Interviewer: What is the target, and where does the binder sit?

Designer: It is a DUF2383 domain-containing protein, possibly just one domain of it. The site is mostly helical, with a hydrophobic patch and several charged residues. A 94-residue minibinder meets it mainly through helices 1 and 4.

Interviewer: The target sequence is: MKDVPRDQHVITASARQLELLDHLQARSVGARAWFDEMVEKADPEFRFVAVRFHGLHVEQVQRLTALITAVGGEADPSETMSAAMKRAGLSVRSVFGGIDGDMMDRIRASEAKVLAGFTEVIKAMEPSRYRDELVQMQGELQDLLQGVQSEERSLPDVPKED

The starting binder, our first reference, is: SDDADAQRLRDFRRAEKLAPQLLVLLAEGDPDDPEVRRRAQELGEETAALYRRLVPGLSEEAREAARRFEATVRAGDIDPKALVKAEFLIHLLA

Co-folded model of the target and the binder:
């Protein structure tokens, strides 16, 4: 009796699954681009948050790109908005005035959208090592977001830099 | 509906591609070159239309940012700061 395909690494994702993966990839690439811009500004209120989220989204974009390719999709991990802003001489600070409280709310809302994107694709996928990897990535992002929220409420956590 | 959801995703993805192209054109293009002005206006009008379709259901801040950007497109003097603000808020919230 065989209820599950013999080799999950060669399964081509359905059109619906690829659409959801593509949307999740686009959100993650966008987040990477925005946090890359914020890291370069060295605004103390945002720097430790930006470094943590940027690093995670860099890693997850790479993992999503590999995953999408493995299931028969095409992924474009390139980011263009961060580079475009640098070429234009603009920064998040120059556009938003560097306000910290409102910016953290915007970041939290954005990451909640990424988390929801993971949930949607996980729901649409069959059990597989690919689905398990998505669950792991979602958990990593959830943990980071919860950690940042706890630091805001309890004690300042100021990254050290030379 | 499913058709509306699929269209929203396509609009989101298209705006993500067009906004940085417009920003670079505004930053690096010769503003006295009629071809640069024409292309900037075309990209601006398309991007504004995409934002208008994406902002229903979003915060008032996002909706206002889209309206301000569109106003600069209609004036023929596209504001790159308004573009960045709209893209940031819509990308984060759409």
């Amino acid at each position: 009796m065989k209820d599950v395909p013999r080799d999950q690494h060669v399964i081509t994702a359905s059109a619906r699954q690829l659409e959801l993966l593509d949307h999740l990839q686009a959100r993650s690439v966008g987040a990477r681009a925005w946090f890359d811009e914020m890291v370069e500004k060295a605004d103390p209120e945002f720097r430790f948050v930006a470094v943590r989220f940027h690093g995670l989204h860099v890693e997850q974009v790479q993992r999503l790109t590999a995953l999408i390719t493995a299931v028969g999709g095409e992924a474009d991990p390139s980011e263009t908005m961060s580079a475009a802003m640098k070429r234009a001489g603009l920064s998040v600070r120059s556009v938003f005035g560097g306000i910290d409280g409102d910016m953290m709310d915007r970041i939290r809302a954005s990451e909640a959208k990424v988390l929801a994107g993971f949930t949607e694709v996980i729901k649409a996928m069959e059990p597989s090592r690919y689905r398990d990897e998505l669950v792991q990535m979602q958990g990593e992002l959830q943990d980071l977001l919860q950690g940042v929220q706890s630091e805001e409420r309890s004690l300042p956590d100021v990254p050290k830099e030379d | 509906s499913d058709d509306a959801d699929a269209q929203r995703l396509r609009d989101f993805r298209r705006a993500e591609k067009l906004a940085p192209q417009l920003l670079v054109l505004l930053a690096e293009g010769d503003p006295d070159d009629p071809e640069v002005r024409r292309r900037a206006q075309e990209l601006g009008e398309e991007t504004a239309a995409l934002y208008r379709r994406l902002v229903p259901g979003l915060s008032e801040e996002a909706r206002e940012a889209a309206r301000r950007f569109e106003a600069t497109v209609r004036a023929g003097d596209i504001d790159p700061k308004a573009l960045v603000k709209a893209e940031f808020l819509i990308h984060l919230l759409a």

How should we read the comparisons?

Designer: All structures and binding changes are computed, and none is confirmed by measurement. Each round is compared with the reference, the best design so far, and substitutions carry forward only when the variant improves on it.

Interviewer: Say we put P20G and H91F into the binder. Gain, loss, or no real change?

Designer: No real change is predicted. In helix 1, P20 rests against target T80 and M81, which glycine only grazes. In helix 4, position 91 trades target G30 for R27. Neither original side chain seems essential, though the effects could cancel.

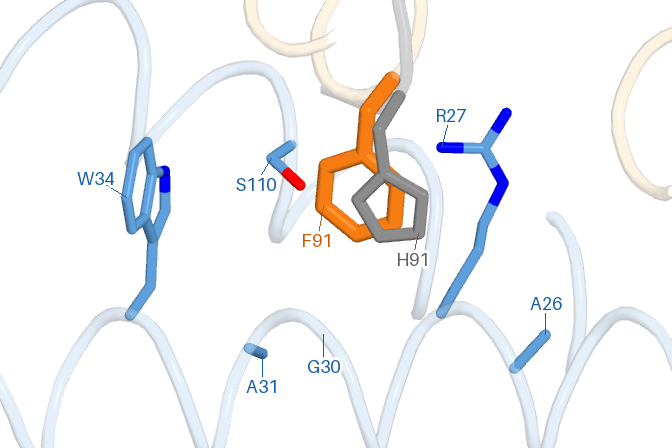
H91F near target R27, G30 and W34, with the old side chain gray, the new one orange and target residues blue. In every panel, a dashed line is a polar contact in that particular model; the text counts only contacts that most of the models share.

Interviewer: Should P20L with A94W be avoided?

Designer: Yes, predicted binding drops sharply. Leucine keeps target T80 but loses M81, while the terminal tryptophan adds target H23 and retains the backbone hydrogen bond to R27. Binder V24 and V84 also lose contacts, so added bulk may disturb the fit.

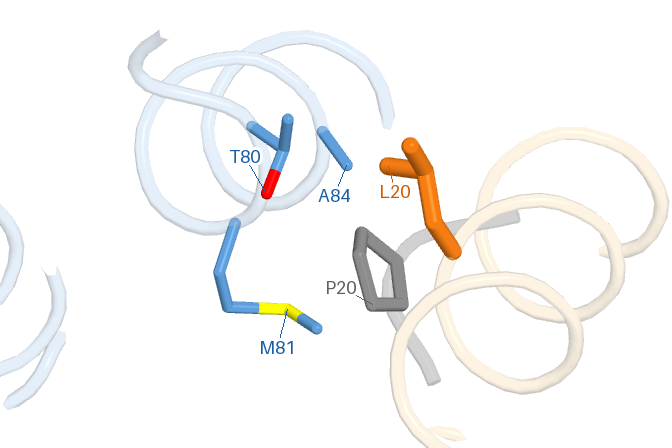
P20L beside target T80, M81 and A84.

Interviewer: Is the binder worse than the reference after L23F and H91L?

Designer: Yes, it is predicted to bind far worse. Binder L23, in helix 1, nestles against target A84, M85 and A88. Phenylalanine also reaches M81 and L90, but binder V24 and A27 lose their packing, as though the ring props the helix away. Binder L91, meanwhile, gives up target G30.

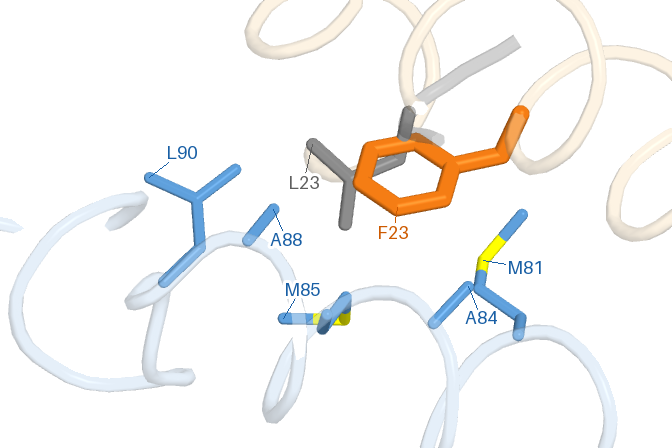
L23F among target M81, A84, M85, A88 and L90.

Interviewer: Is the interaction likely to be reinforced by L23E?

Designer: No, it is predicted to be severely undermined. The variant cannot be placed reliably, so its contacts are unknown. Burying a charge against the nonpolar surface that leucine covers would plausibly be costly.

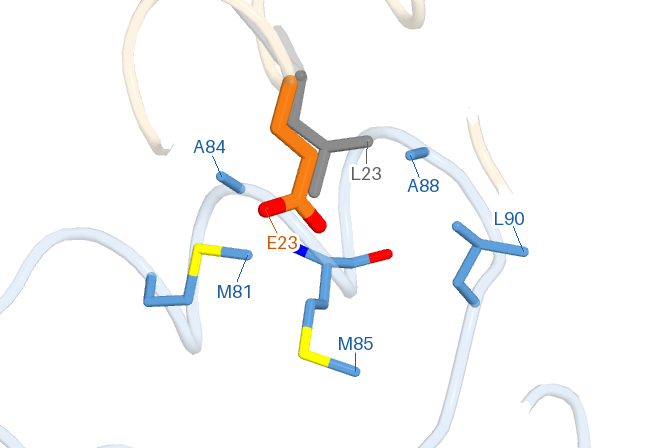
L23E laid onto the reference pose, near target A84, M85 and A88.

Interviewer: What would you expect from L23F with E87Q?

Designer: Expect weaker binding. Phenylalanine again touches more of the target while binder V24 and A27 lose their packing. In helix 4, position 87 lets go of target M81. A new salt bridge from binder R10 to target E19 apparently cannot compensate.

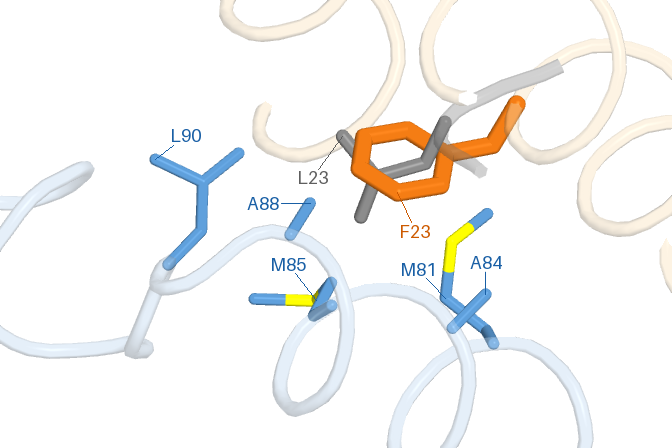
L23F facing target M81, A84, M85, A88 and L90.

Interviewer: Say we introduce E61Q and H91Y. Gain, loss, or no real change?

Designer: A predicted loss. Neutralizing E61, in helix 3, removes its salt bridge to target R106, and tyrosine finds no lasting partner where histidine touches target G30. Either could be responsible.

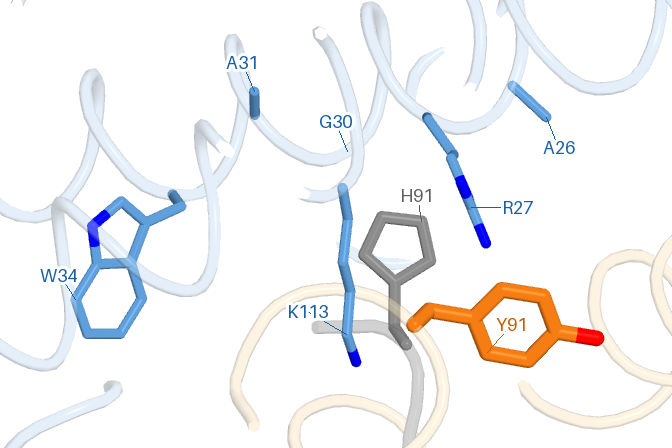
H91Y near target R27, G30, W34 and K113.

Interviewer: Should L9R be avoided?

Designer: No, it boosts predicted binding. In helix 1, leucine lies against target E19 and H23. Arginine keeps H23, adds L20 and forms a salt bridge with E19, so its long chain and positive tip seem to suit this partly acidic spot. Elsewhere, binder H91 gains a backbone hydrogen bond and L93 loses one. L9R joins the reference.

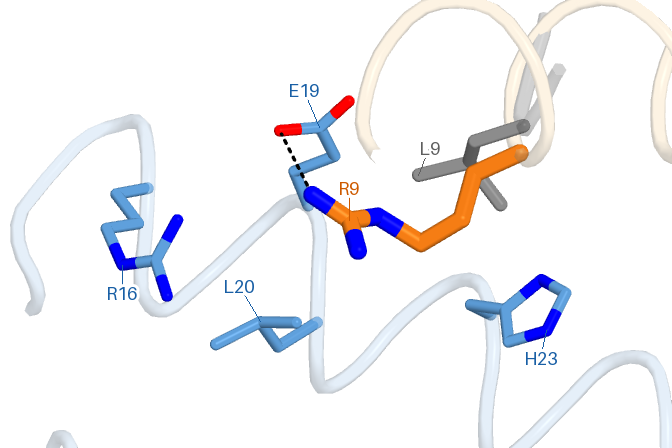
L9R beside target R16, E19, L20 and H23.

Interviewer: Does L23W make a worse binder than this new reference?

Designer: Yes, far worse in the prediction. Tryptophan reaches target L90 and hydrogen-bonds to the backbone of A84, but gives up M85. Binder V24, A27 and K81 all lose contacts. Like phenylalanine, it appears too large for the space leucine fills.

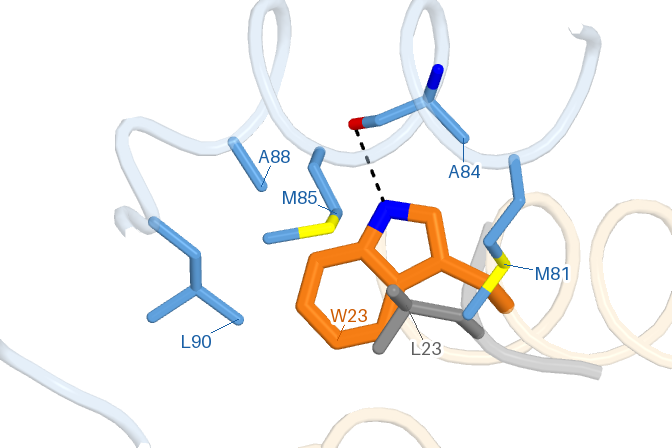
L23W among target M81, A84, M85, A88 and L90.

Interviewer: Are R9F and V24S likely to reinforce the interaction?

Designer: No, they are expected to weaken it greatly. Phenylalanine touches target D22 and H23 but cannot keep the salt bridge to E19. Farther along helix 1, serine hardly reaches target A84 and R87, where valine fits closely. Both losses may matter.

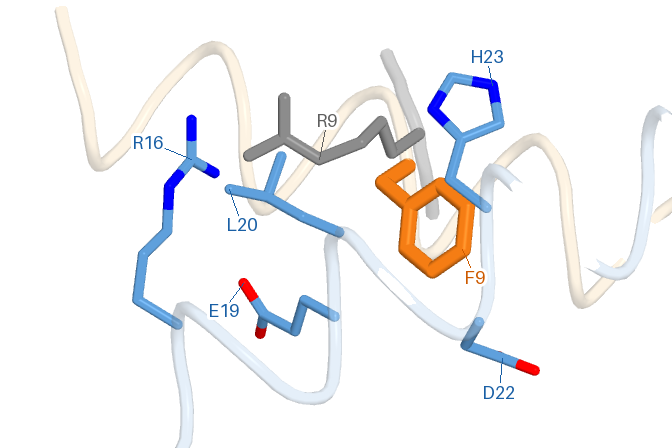
R9F near target E19, L20, D22 and H23.

Interviewer: What would you expect with F88E and L92F?

Designer: Expect weaker binding. Binder F88, in helix 4, sits among target W34, V92, F96 and M103, and glutamate keeps only F96. Position 92 exchanges target R106 for A31 and W34 and adds a backbone hydrogen bond to S110. Putting a charge in a hydrophobic cluster probably outweighs those additions.

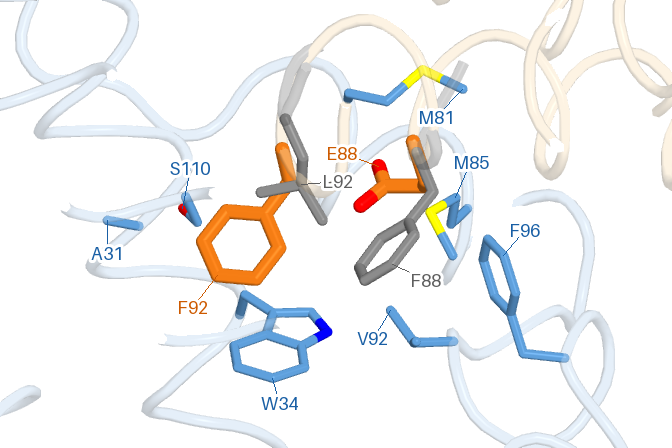
L92F and F88E with target A31, W34, V92, F96 and S110.

Interviewer: Say we make R13V and E87Q. Gain, loss, or no real change?

Designer: A predicted gain, and both enter the reference. In helix 1, R13 forms salt bridges with target D22 and D76. Valine surrenders them and lies against D22, H23 and A26, while binder F12 and E16 gain target A26 and binder K17 gains target D76. A shorter side chain may let the helix settle closer. Binder Q87 still touches target M81, and the two contributions cannot be separated.

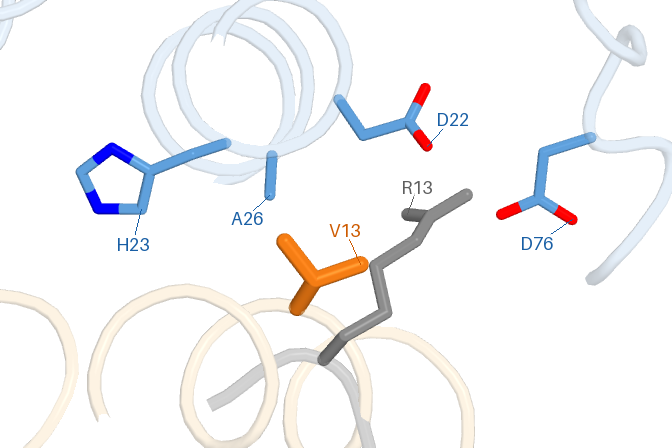
R13V beside target D22, H23, A26 and D76.

Interviewer: Should E16N with K81A be avoided?

Designer: Not necessarily; the pair is predicted to be neutral, so the reference stays. Position 16, in helix 1, largely withdraws from target A26, as does position 81, in helix 4, from target L90. Those contacts seem to contribute little.

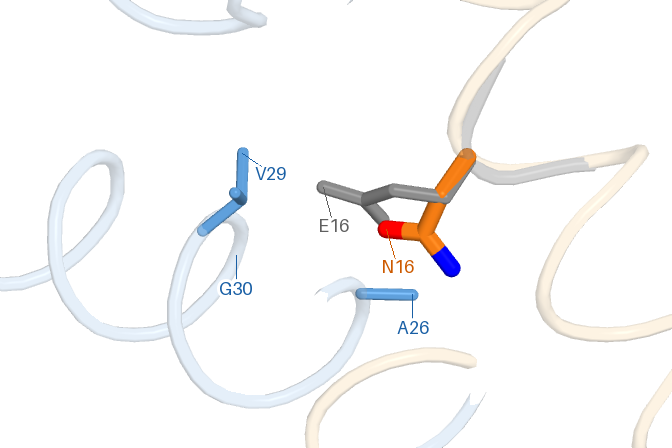
E16N near target A26, V29 and G30.

Interviewer: Is the binder worse after E61K and H91R?

Designer: Yes, its computed binding is far worse, and no trustworthy placement emerges. Lysine might repel target R106, the salt-bridge partner of binder E61, and arginine might sit poorly by target R27 and G30. Both ideas are inferred from the reference alone.

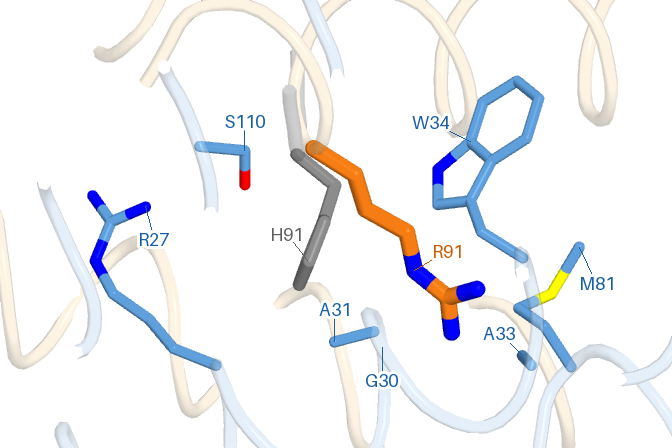
H91R laid onto the reference pose, near target R27, G30 and W34.

Interviewer: Would F12W and V84F reinforce the interaction?

Designer: No, a large weakening is predicted. In helix 1, tryptophan keeps target H23, A26 and R27. In helix 4, phenylalanine adds target L90 to M81, M85 and V95, but binder Q87 and F88 lose target M81. Crowding is possible, though the contacts hardly explain so large a drop.

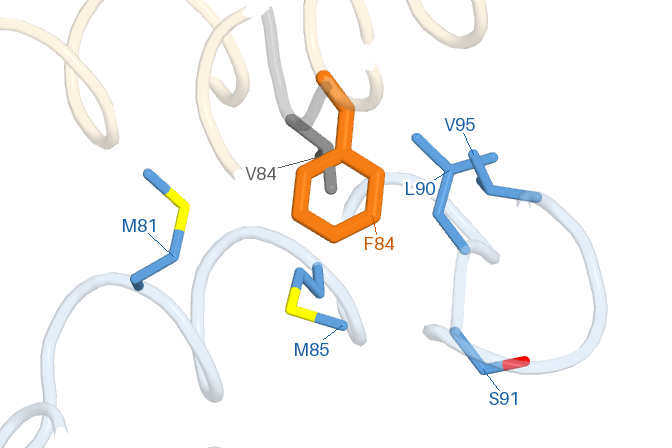
V84F among target M81, M85, L90 and V95.

Interviewer: What would you expect from F12L and F88I?

Designer: Expect weaker binding. Leucine retains target R27 but loses H23 and A26. Isoleucine retains target W34, M85 and F96 but loses M81 and V92. Both remain hydrophobic, which suggests that the reach of one or both rings matters.

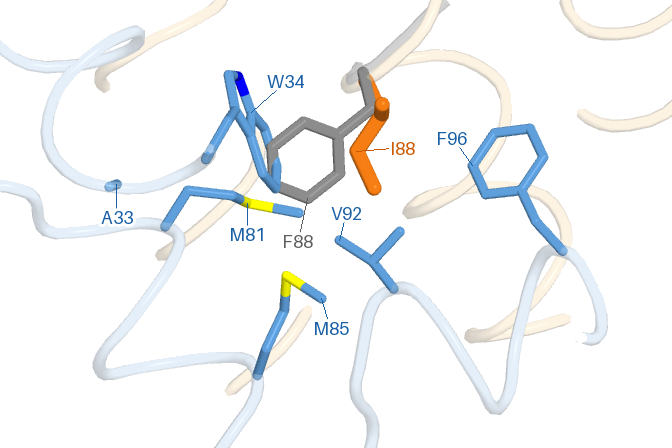
F88I with target W34, M81, M85, V92 and F96.

Interviewer: Say we introduce H91I and L93E. Gain, loss, or no real change?

Designer: A predicted gain, and both are kept. Near the end of helix 4, isoleucine holds target G30 and trades R27 for the hydrophobic W34. Glutamate turns leucine's contact with target R106 into a salt bridge and preserves the backbone hydrogen bond to K113. Binder F88 also gains a backbone hydrogen bond to target W34. Each substitution looks suited to its surroundings, but neither can be credited alone.

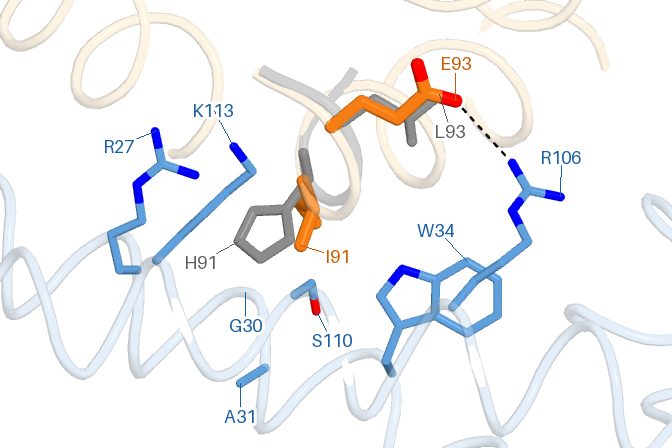
H91I and L93E near target G30, W34, R106 and K113.

Interviewer: Which design ranks highest overall?

Designer: The one carrying L9R, R13V, E87Q, H91I and L93E. It is predicted to bind far better than the start, with a confidently modelled interface. Its sequence is: SDDADAQRRRDFVRAEKLAPQLLVLLAEGDPDDPEVRRRAQELGEETAALYRRLVPGLSEEAREAARRFEATVRAGDIDPKALVKAQFLIILEA

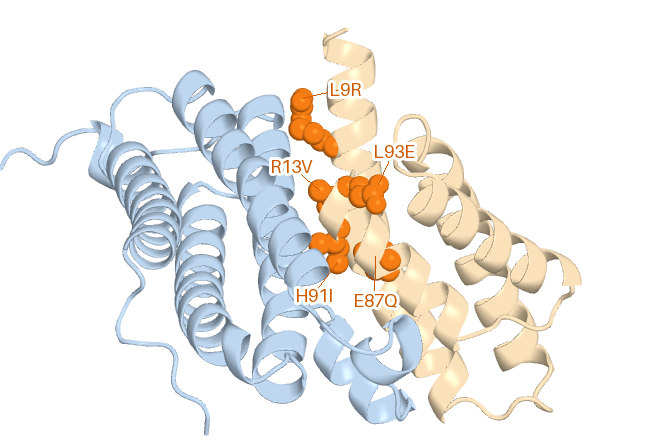
The final complex, with the target pale blue, the binder pale orange and side chains that differ from the start as orange spheres.

Interviewer: So what does this target want from a binder?

Designer: The predictions favor a closely fitted hydrophobic center: leucine at binder 23 against target A84, M85 and A88, and phenylalanine at 88 against target W34, V92 and F96. Around these they favor binder F12, compact valines at 13, 24 and 84, and isoleucine at 91. They also favor complementary charges, with arginine at binder 9 for target E19 and glutamates at 61 and 93 for target R106. Only positions 9 and 23 are varied alone, so the other preferences are less certain.

The predictions argue against aromatic bulk at binder 23, negative charge at 23 or 88, and giving up the acid at 61. A larger side chain that touches more of the target can still fare worse when its neighbors lose their hold.